# Side-chain changes in a nanobody designed against ribosomal protein uL24

The target was uL24, a protein of the large ribosomal subunit, from an unclassified member of Candidatus Hydrogenedentes.

Target sequence: MYIRKKDIVVVTRGRYKGRRGRVLEVYTKKNTLLVEGVNIRKHHTKPGRKSQSGGIIEREAPIHISNVMGWCANVNAPSKILMKKLSDGSRVRIWKVTGETVD

The starting binder was a nanobody (VHH): QVQLVESGGGLVQAGGSLRLSCAVSGRISSDNNVGWFRQAPGKEREFVATIQLSDDSTLYADSVKGRFTISRDTAKNMVFLQMNSLKIEDTALYYCAVLGVPLDEDGEPDNFEPYWGQGTQVTVSS

Computed backbone of the complex, before any changes:
Amino acid sequence: MYIRKKDIVVVTRGRYKGRRGRVLEVYTKKNTLLVEGVNIRKHHTKPGRKSQSGGIIEREAPIHISNVMGWCANVNAPSKILMKKLSDGSRVRIWKVTGETVD
Amino acid sequence: QVQLVESGGGLVQAGGSLRLSCAVSGRISSDNNVGWFRQAPGKEREFVATIQLSDDSTLYADSVKGRFTISRDTAKNMVFLQMNSLKIEDTALYYCAVLGVPLDEDGEPDNFEPYWGQGTQVTVSS
């Protein structure tokens, strides 16, 4: 999985198709991620020791990584992210569309 | 649907100049970019230049900076690539592409892959 926290992605299918957002969290075991402003669900908070009333909080719910692509801001377009091995043996992420490093 | 037609390729001596044209038709929005890419025989397609339709901001591959200029004619829906100081290594099939997320008839996202033209051959001789 080449998408990382803080990357910008675009949703490519489903209800939120076309929506862009920053990756808040990546769950590598389930191949899901949270995208800021995408798949918002209501969550009822329970009363606690510091608050005697509950409330409704809206939070992002996980979406599957197959439903997103990276967003290459330099060309303002979706792109796949590939892994490239450098001459010193290290690996970097590159945009398929430009060949430039993601970070 | 988006269609692109490239023209202006040909044979030119090293040090010479060519101007490529790309006619863009179909449904595109100001959120799209138009770019030029190239592919030499036996090599992967590589990025050359792009122009953002919203503000005409441009981006160039390092290998062409200072030699190539991308521009457009908004009234004619045309994008151009002015290529100066051509080198033998610039020999390639040049494609234009619409990047970004084109919209359909209802204003909804249509495609998340680039739309490509057929390409125009540029051959630089010594």

Residues are numbered sequentially along each chain, without an antibody numbering scheme. The site on the target comprised strand and loop residues in three regions: Val10 to Gly18, Asn74 to Pro78, and Val97 to Thr98. All structures and binding outcomes described here were computed, and none was measured.

## 1. T50S+D110Y

Binder Thr50, in CDR2, packed against target Val75, while Asp110, in CDR3, made no lasting contact. Relative to the starting design, T50S+D110Y was predicted to bind better, and both swaps were carried forward. Ser50 only grazed Val75 and Tyr110 found no stable partner, so the contacts did not explain the gain.

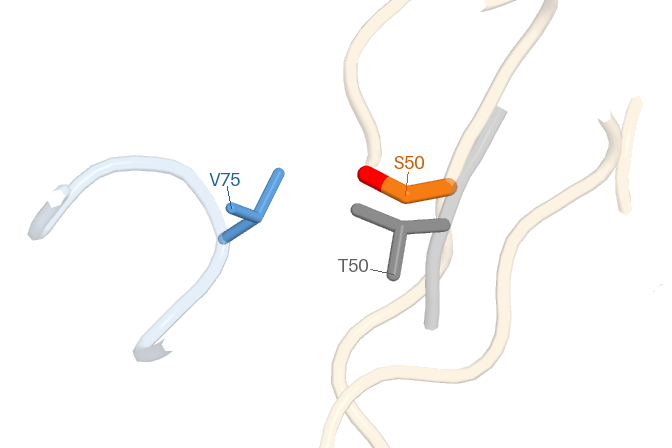
T50S beside target Val75, with the old side chain in gray, the new one in orange and the target in blue. Dashes in these pictures mark polar contacts in a single prediction; the text follows the consensus of the predictions, so the two can differ.

## 2. G100L+P109I

In the binder's CDR3, Gly100 lay lightly against target Asn76, Ala77 and Pro78, and Pro109 packed against target Lys17, with a backbone hydrogen bond to it. Engineered into the best design so far, these swaps greatly loosened predicted binding. No reliable bound structure emerged. Crowding by leucine or loss of proline's rigidity could have been responsible.

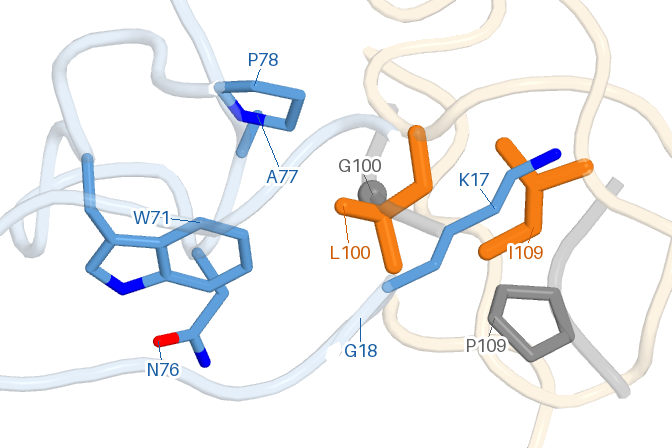
P109I and G100L with target Lys17, Gly18 and Asn76 to Pro78.

## 3. F112M

Binder Phe112, also in CDR3, rested against target Val10, Thr12, Lys17, Gly18 and Pro78. The F112M variant showed far poorer predicted binding and could not be placed with confidence. Methionine is also hydrophobic, but its flexible chain probably could not replace a broad, flat ring across this patch.

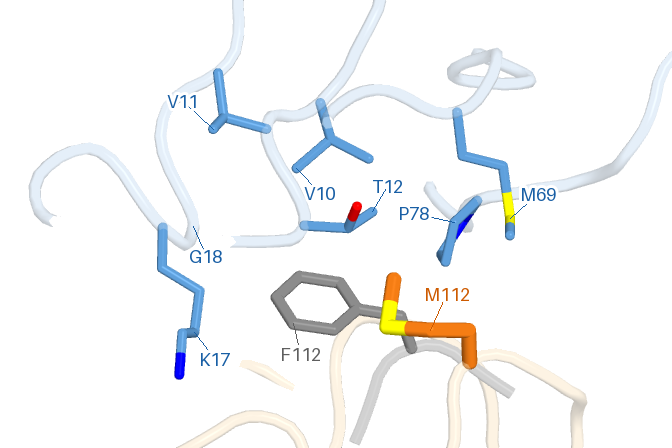
F112M with target Val10, Thr12, Lys17, Gly18 and Pro78.

## 4. G100T+F112T+E113I

This step changed binder Gly100 and Phe112 together with Glu113, which brushed target Met69. Relative to the best design so far, the variant was predicted to bind far worse, and its position on the target was uncertain. Losing the aromatic ring was a plausible cause, although the three effects could not be separated.

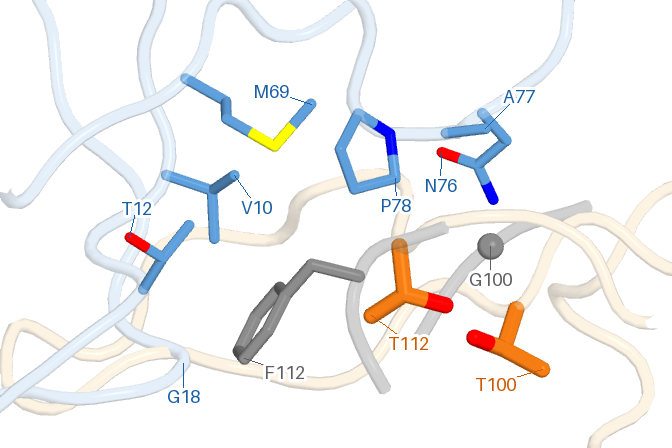
F112T and G100T, overlaid on the earlier pose, with target Val10, Thr12, Met69 and Pro78.

## 5. G100V+V101R

Binder Val101 packed against target Trp71 and Pro78, next to the light contacts of Gly100. The paired swaps sharply weakened modelled binding and left no dependable complex. A long, charged arginine may have suited that nonpolar surface poorly, or valine may have lacked room at position 100.

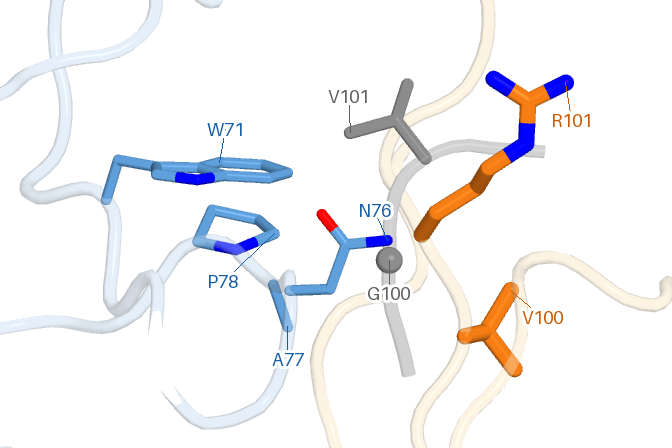
G100V and V101R with target Trp71 and Asn76 to Pro78.

## 6. D31T+L99I+G100S

Binder Asp31, in CDR1, formed a backbone hydrogen bond to target Asn76, Leu99 packed against target Val75, and Gly100 skimmed the residues just beyond. The variant showed much poorer computed binding, with no convincing placement. Even serine might have been too large at position 100, but the other swaps clouded that reading.

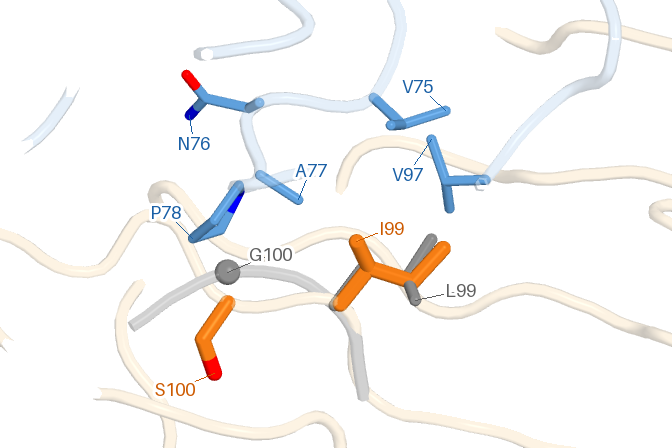
L99I and G100S, overlaid on the earlier pose, with target Val75 to Pro78 and Val97.

## 7. G100F

Here binder Gly100, adjacent to target Asn76 to Pro78, was replaced on its own. Compared with the best design so far, G100F was expected to bind far worse, and no trustworthy complex was obtained. Glycine's slight contact probably reflected a close approach of the backbone, or a loop shape that needs glycine, rather than a cavity to fill.

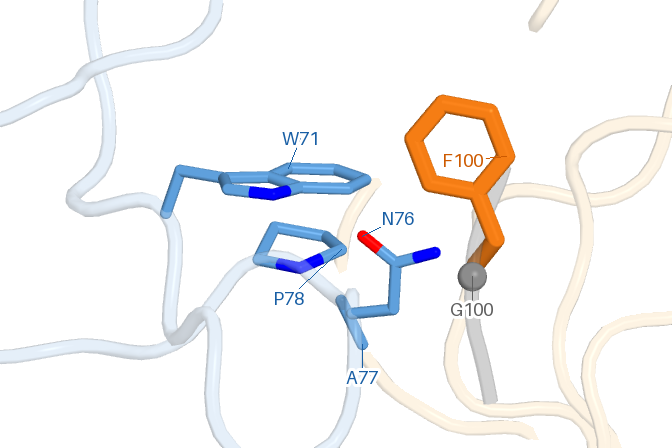
G100F with target Trp71 and Asn76 to Pro78.

## 8. N33E+G100V

Binder Asn33, in CDR1, packed against target Val75, and Gly100 bordered target Asn76 to Pro78. Together the swaps loosened predicted binding severely, leaving the binding mode unresolved. A charge beside a valine may have been unfavorable, but the loss of glycine could have sufficed.

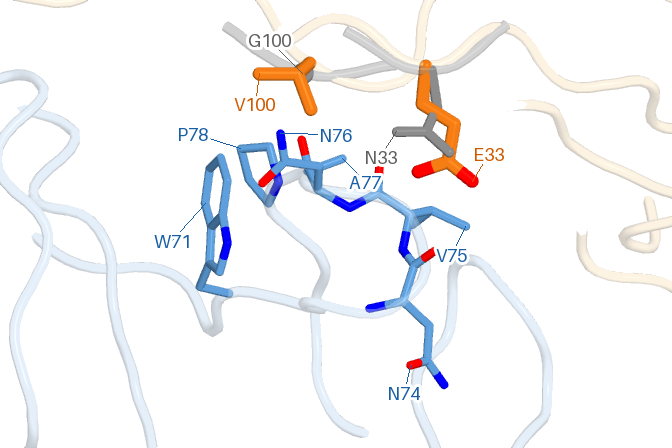
N33E and G100V, overlaid on the earlier pose, with target Asn74 to Pro78.

## 9. D31N+N33V+L59Y

Binder Asp31 bonded through the backbone to target Asn76, Asn33 lay against target Val75, and Leu59, in CDR2, packed against target Glu100. The triple variant showed better predicted binding and became the best design so far.

Tyr59 hydrogen-bonded to target Asn74 and Glu100 and packed against both, as well as Val75. Val33 packed against target Asn76, while Asn31 kept no persistent contact. Elsewhere in the binder, Gln52 gained packing and a hydrogen bond with Asn76, and Phe47 gained the packing on Val75 that Leu99 lost. The new polar contacts plausibly helped, but this step could not credit any one swap.

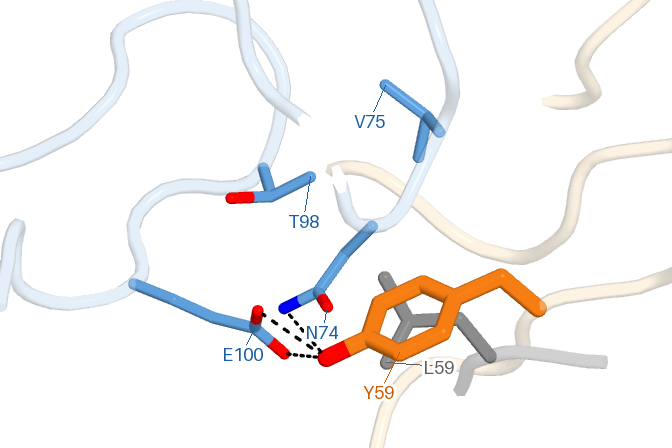
L59Y with target Asn74, Val75, Thr98 and Glu100.

## 10. P102T

Binder Pro102, in CDR3, had no consistent contact with the target. Relative to the best design so far, P102T was predicted to bind better, and it was retained. Thr102 also stayed clear of the target, although binder Pro109 now packed against target Gly18 and Tyr59 ceased to pack against target Val75. The benefit was presumably indirect, perhaps from the loop settling differently without this proline.

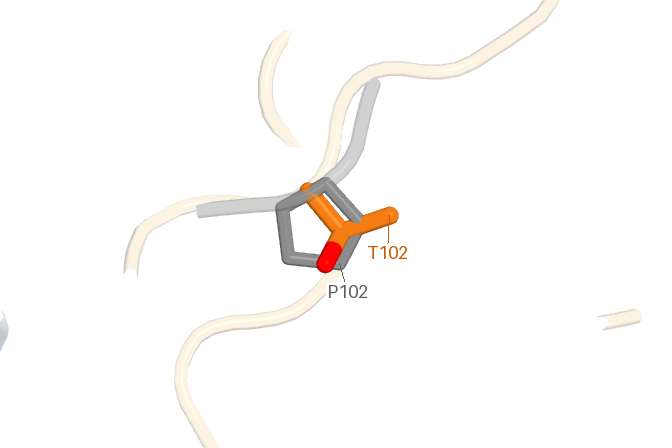
P102T, with no target residue near enough to be drawn.

## 11. Y59E+L99Y+F112M

Binder Tyr59 bonded to target Asn74 and Glu100, Leu99 grazed target Ala77 and Val97, and Phe112 covered the patch around target Val10. These swaps greatly weakened predicted binding and gave no credible complex. F112M had done as much alone, and Glu59 may also have repelled target Glu100.

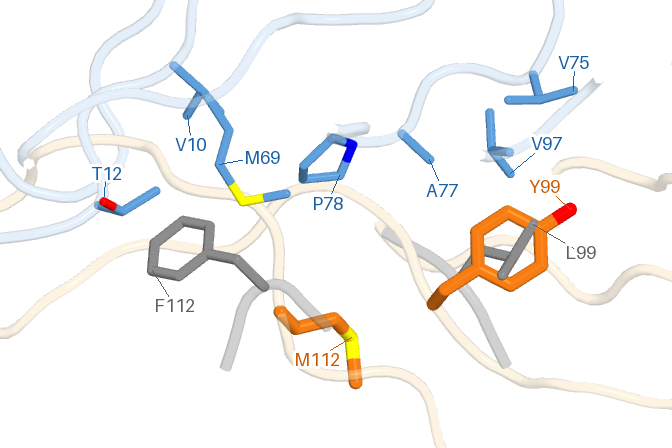
F112M and L99Y, overlaid on the earlier pose, with target Val10, Thr12, Ala77, Pro78 and Val97.

## 12. G100T

Binder Gly100 still lay lightly against target Asn76 to Pro78. The G100T variant showed far poorer modelled binding and no well-defined placement. Since a modest polar side chain fared like phenylalanine, the position probably required glycine's small size or backbone freedom.

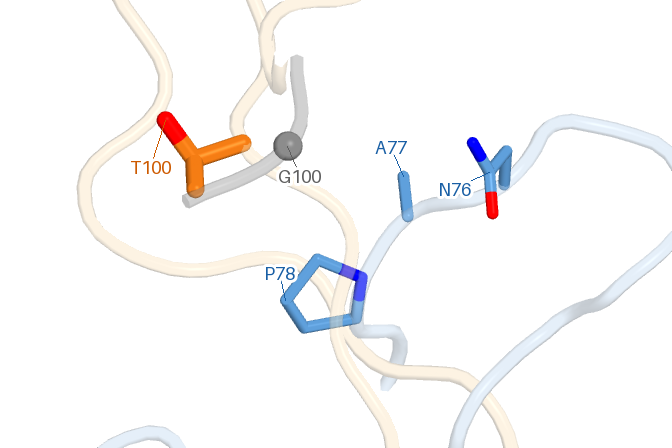
G100T, overlaid on the earlier pose, with target Asn76, Ala77 and Pro78.

## 13. Y110F

Binder Tyr110 by now made a glancing contact with target Lys17. Relative to the best design so far, Y110F was predicted to bind about the same, and tyrosine was kept. Phe110 made the same marginal contact, suggesting that the hydroxyl contributed little.

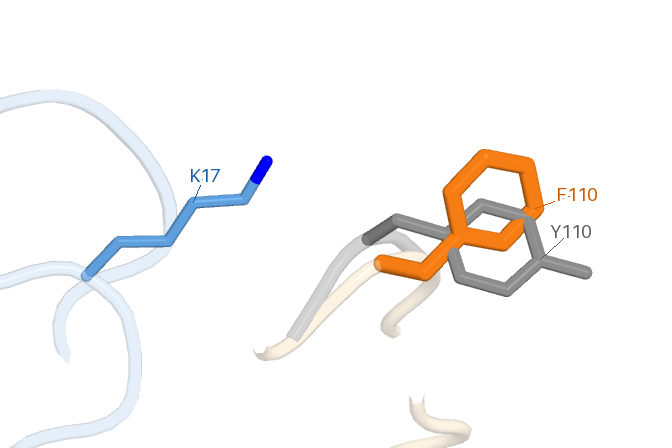
Y110F beside target Lys17.

## 14. Y59M

Binder Tyr59 combined packing and hydrogen bonding at both target Asn74 and Glu100. Introducing Y59M loosened predicted binding. Met59 retained only the packing against Asn74, and binder Val33 and Val101 lost their packing against target Asn76 and Trp71, respectively. Without a hydroxyl, methionine probably could not hold the two polar partners.

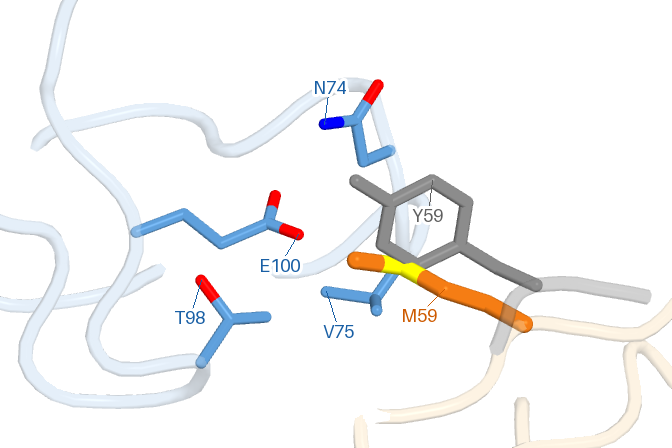
Y59M with target Asn74, Val75, Thr98 and Glu100.

## 15. Q52K+Y59D+F112S

Binder Gln52, in CDR2, hydrogen-bonded to target Asn76, Tyr59 to target Asn74 and Glu100, and Phe112 spanned the patch between target Val10 and Pro78. The variant showed much poorer computed binding, with no secure position on the target. Each swap altered an established contact, so none could be blamed individually.

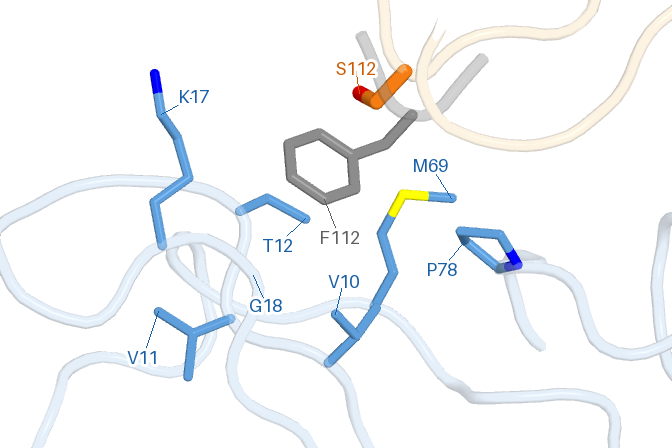
F112S, overlaid on the earlier pose, with target Val10, Thr12, Lys17, Gly18 and Pro78.

## 16. Y59L

This swap returned binder Tyr59, the partner of target Asn74 and Glu100, to its starting identity. Against the best design so far, Y59L was expected to bind worse. Leu59 packed against Asn74 without either hydrogen bond, and binder Val33 lost its packing against target Asn76. This reversal suggested that tyrosine had contributed to the gain in step 9.

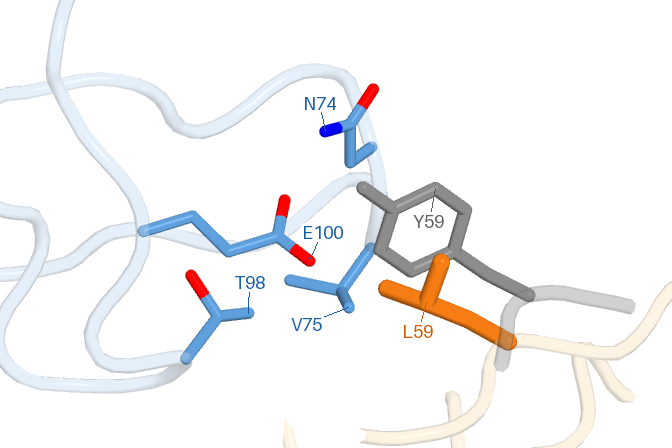
Y59L with target Asn74, Val75, Thr98 and Glu100.

## 17. Q52Y+P109Q

Binder Gln52 packed against and bonded to target Asn76, while Pro109 lay against target Lys17 and Gly18, with a backbone hydrogen bond to Lys17. The two swaps markedly loosened predicted binding, and no reliable complex resulted. Losing either the glutamine amide or proline's constraint on the loop could have accounted for this.

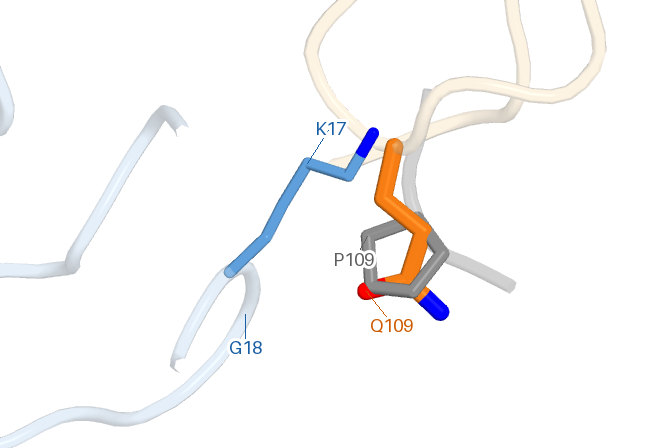
P109Q with target Lys17 and Gly18.

## 18. Y59W

Binder Tyr59, bonded to target Asn74 and Glu100, was exchanged for a larger aromatic residue. The Y59W variant showed far poorer predicted binding. Trp59 packed against both residues but hydrogen-bonded to neither, and binder Gln52 lost its bond to target Asn76. The bulkier ring probably disturbed the CDR2 contacts without replacing tyrosine's hydroxyl.

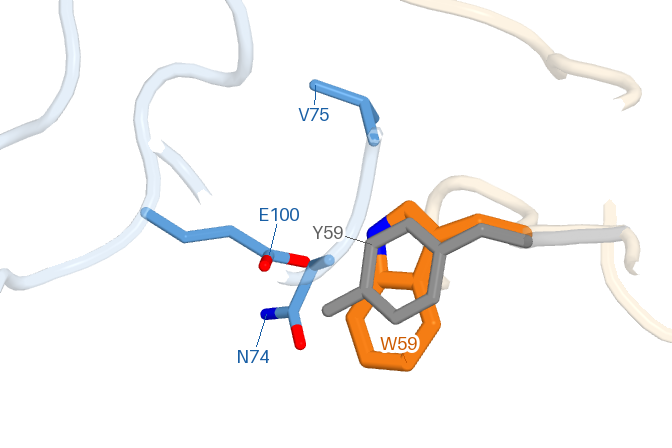
Y59W with target Asn74, Val75 and Glu100.

## What the target wants from a binder

The best design overall came from step 10 and carried D31N+N33V+T50S+L59Y+P102T+D110Y. It was predicted to bind far better than the starting design, with a confidently modelled interface.

Final sequence: QVQLVESGGGLVQAGGSLRLSCAVSGRISSNNVVGWFRQAPGKEREFVASIQLSDDSTYYADSVKGRFTISRDTAKNMVFLQMNSLKIEDTALYYCAVLGVTLDEDGEPYNFEPYWGQGTQVTVSS

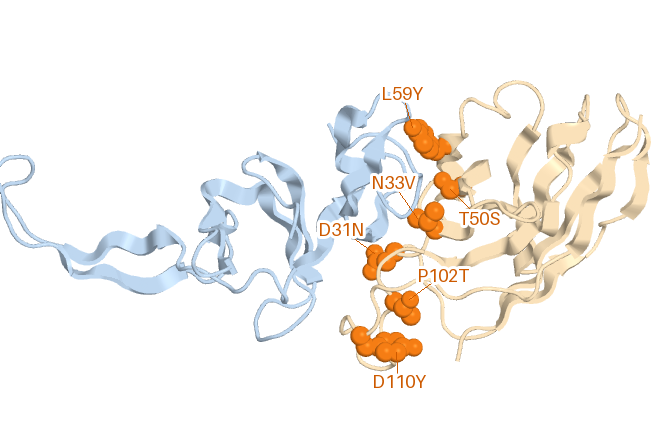
The final complex, with the target in pale blue, the binder in pale orange and the side chains that differ from the start as orange spheres.

The predictions favored phenylalanine at binder position 112, spanning target Val10, Thr12, Lys17, Gly18 and Pro78, and tyrosine at 59, hydrogen-bonding to target Asn74 and Glu100. They also favored glycine at binder position 100 and threonine over proline at 102, while either tyrosine or phenylalanine served at 110.

The remaining contacts were not tested singly. Binder Gln52 and Val33 met target Asn76, Val101 packed against target Trp71 and Pro78, and Pro109 lay against target Lys17 and Gly18. Framework Phe37 and Phe47 covered target Val75, Val97 and Thr98.

The predictions argued against adding a side chain at binder position 100, removing the ring at 112, or placing a residue at 59 that packs without forming tyrosine's hydrogen bonds.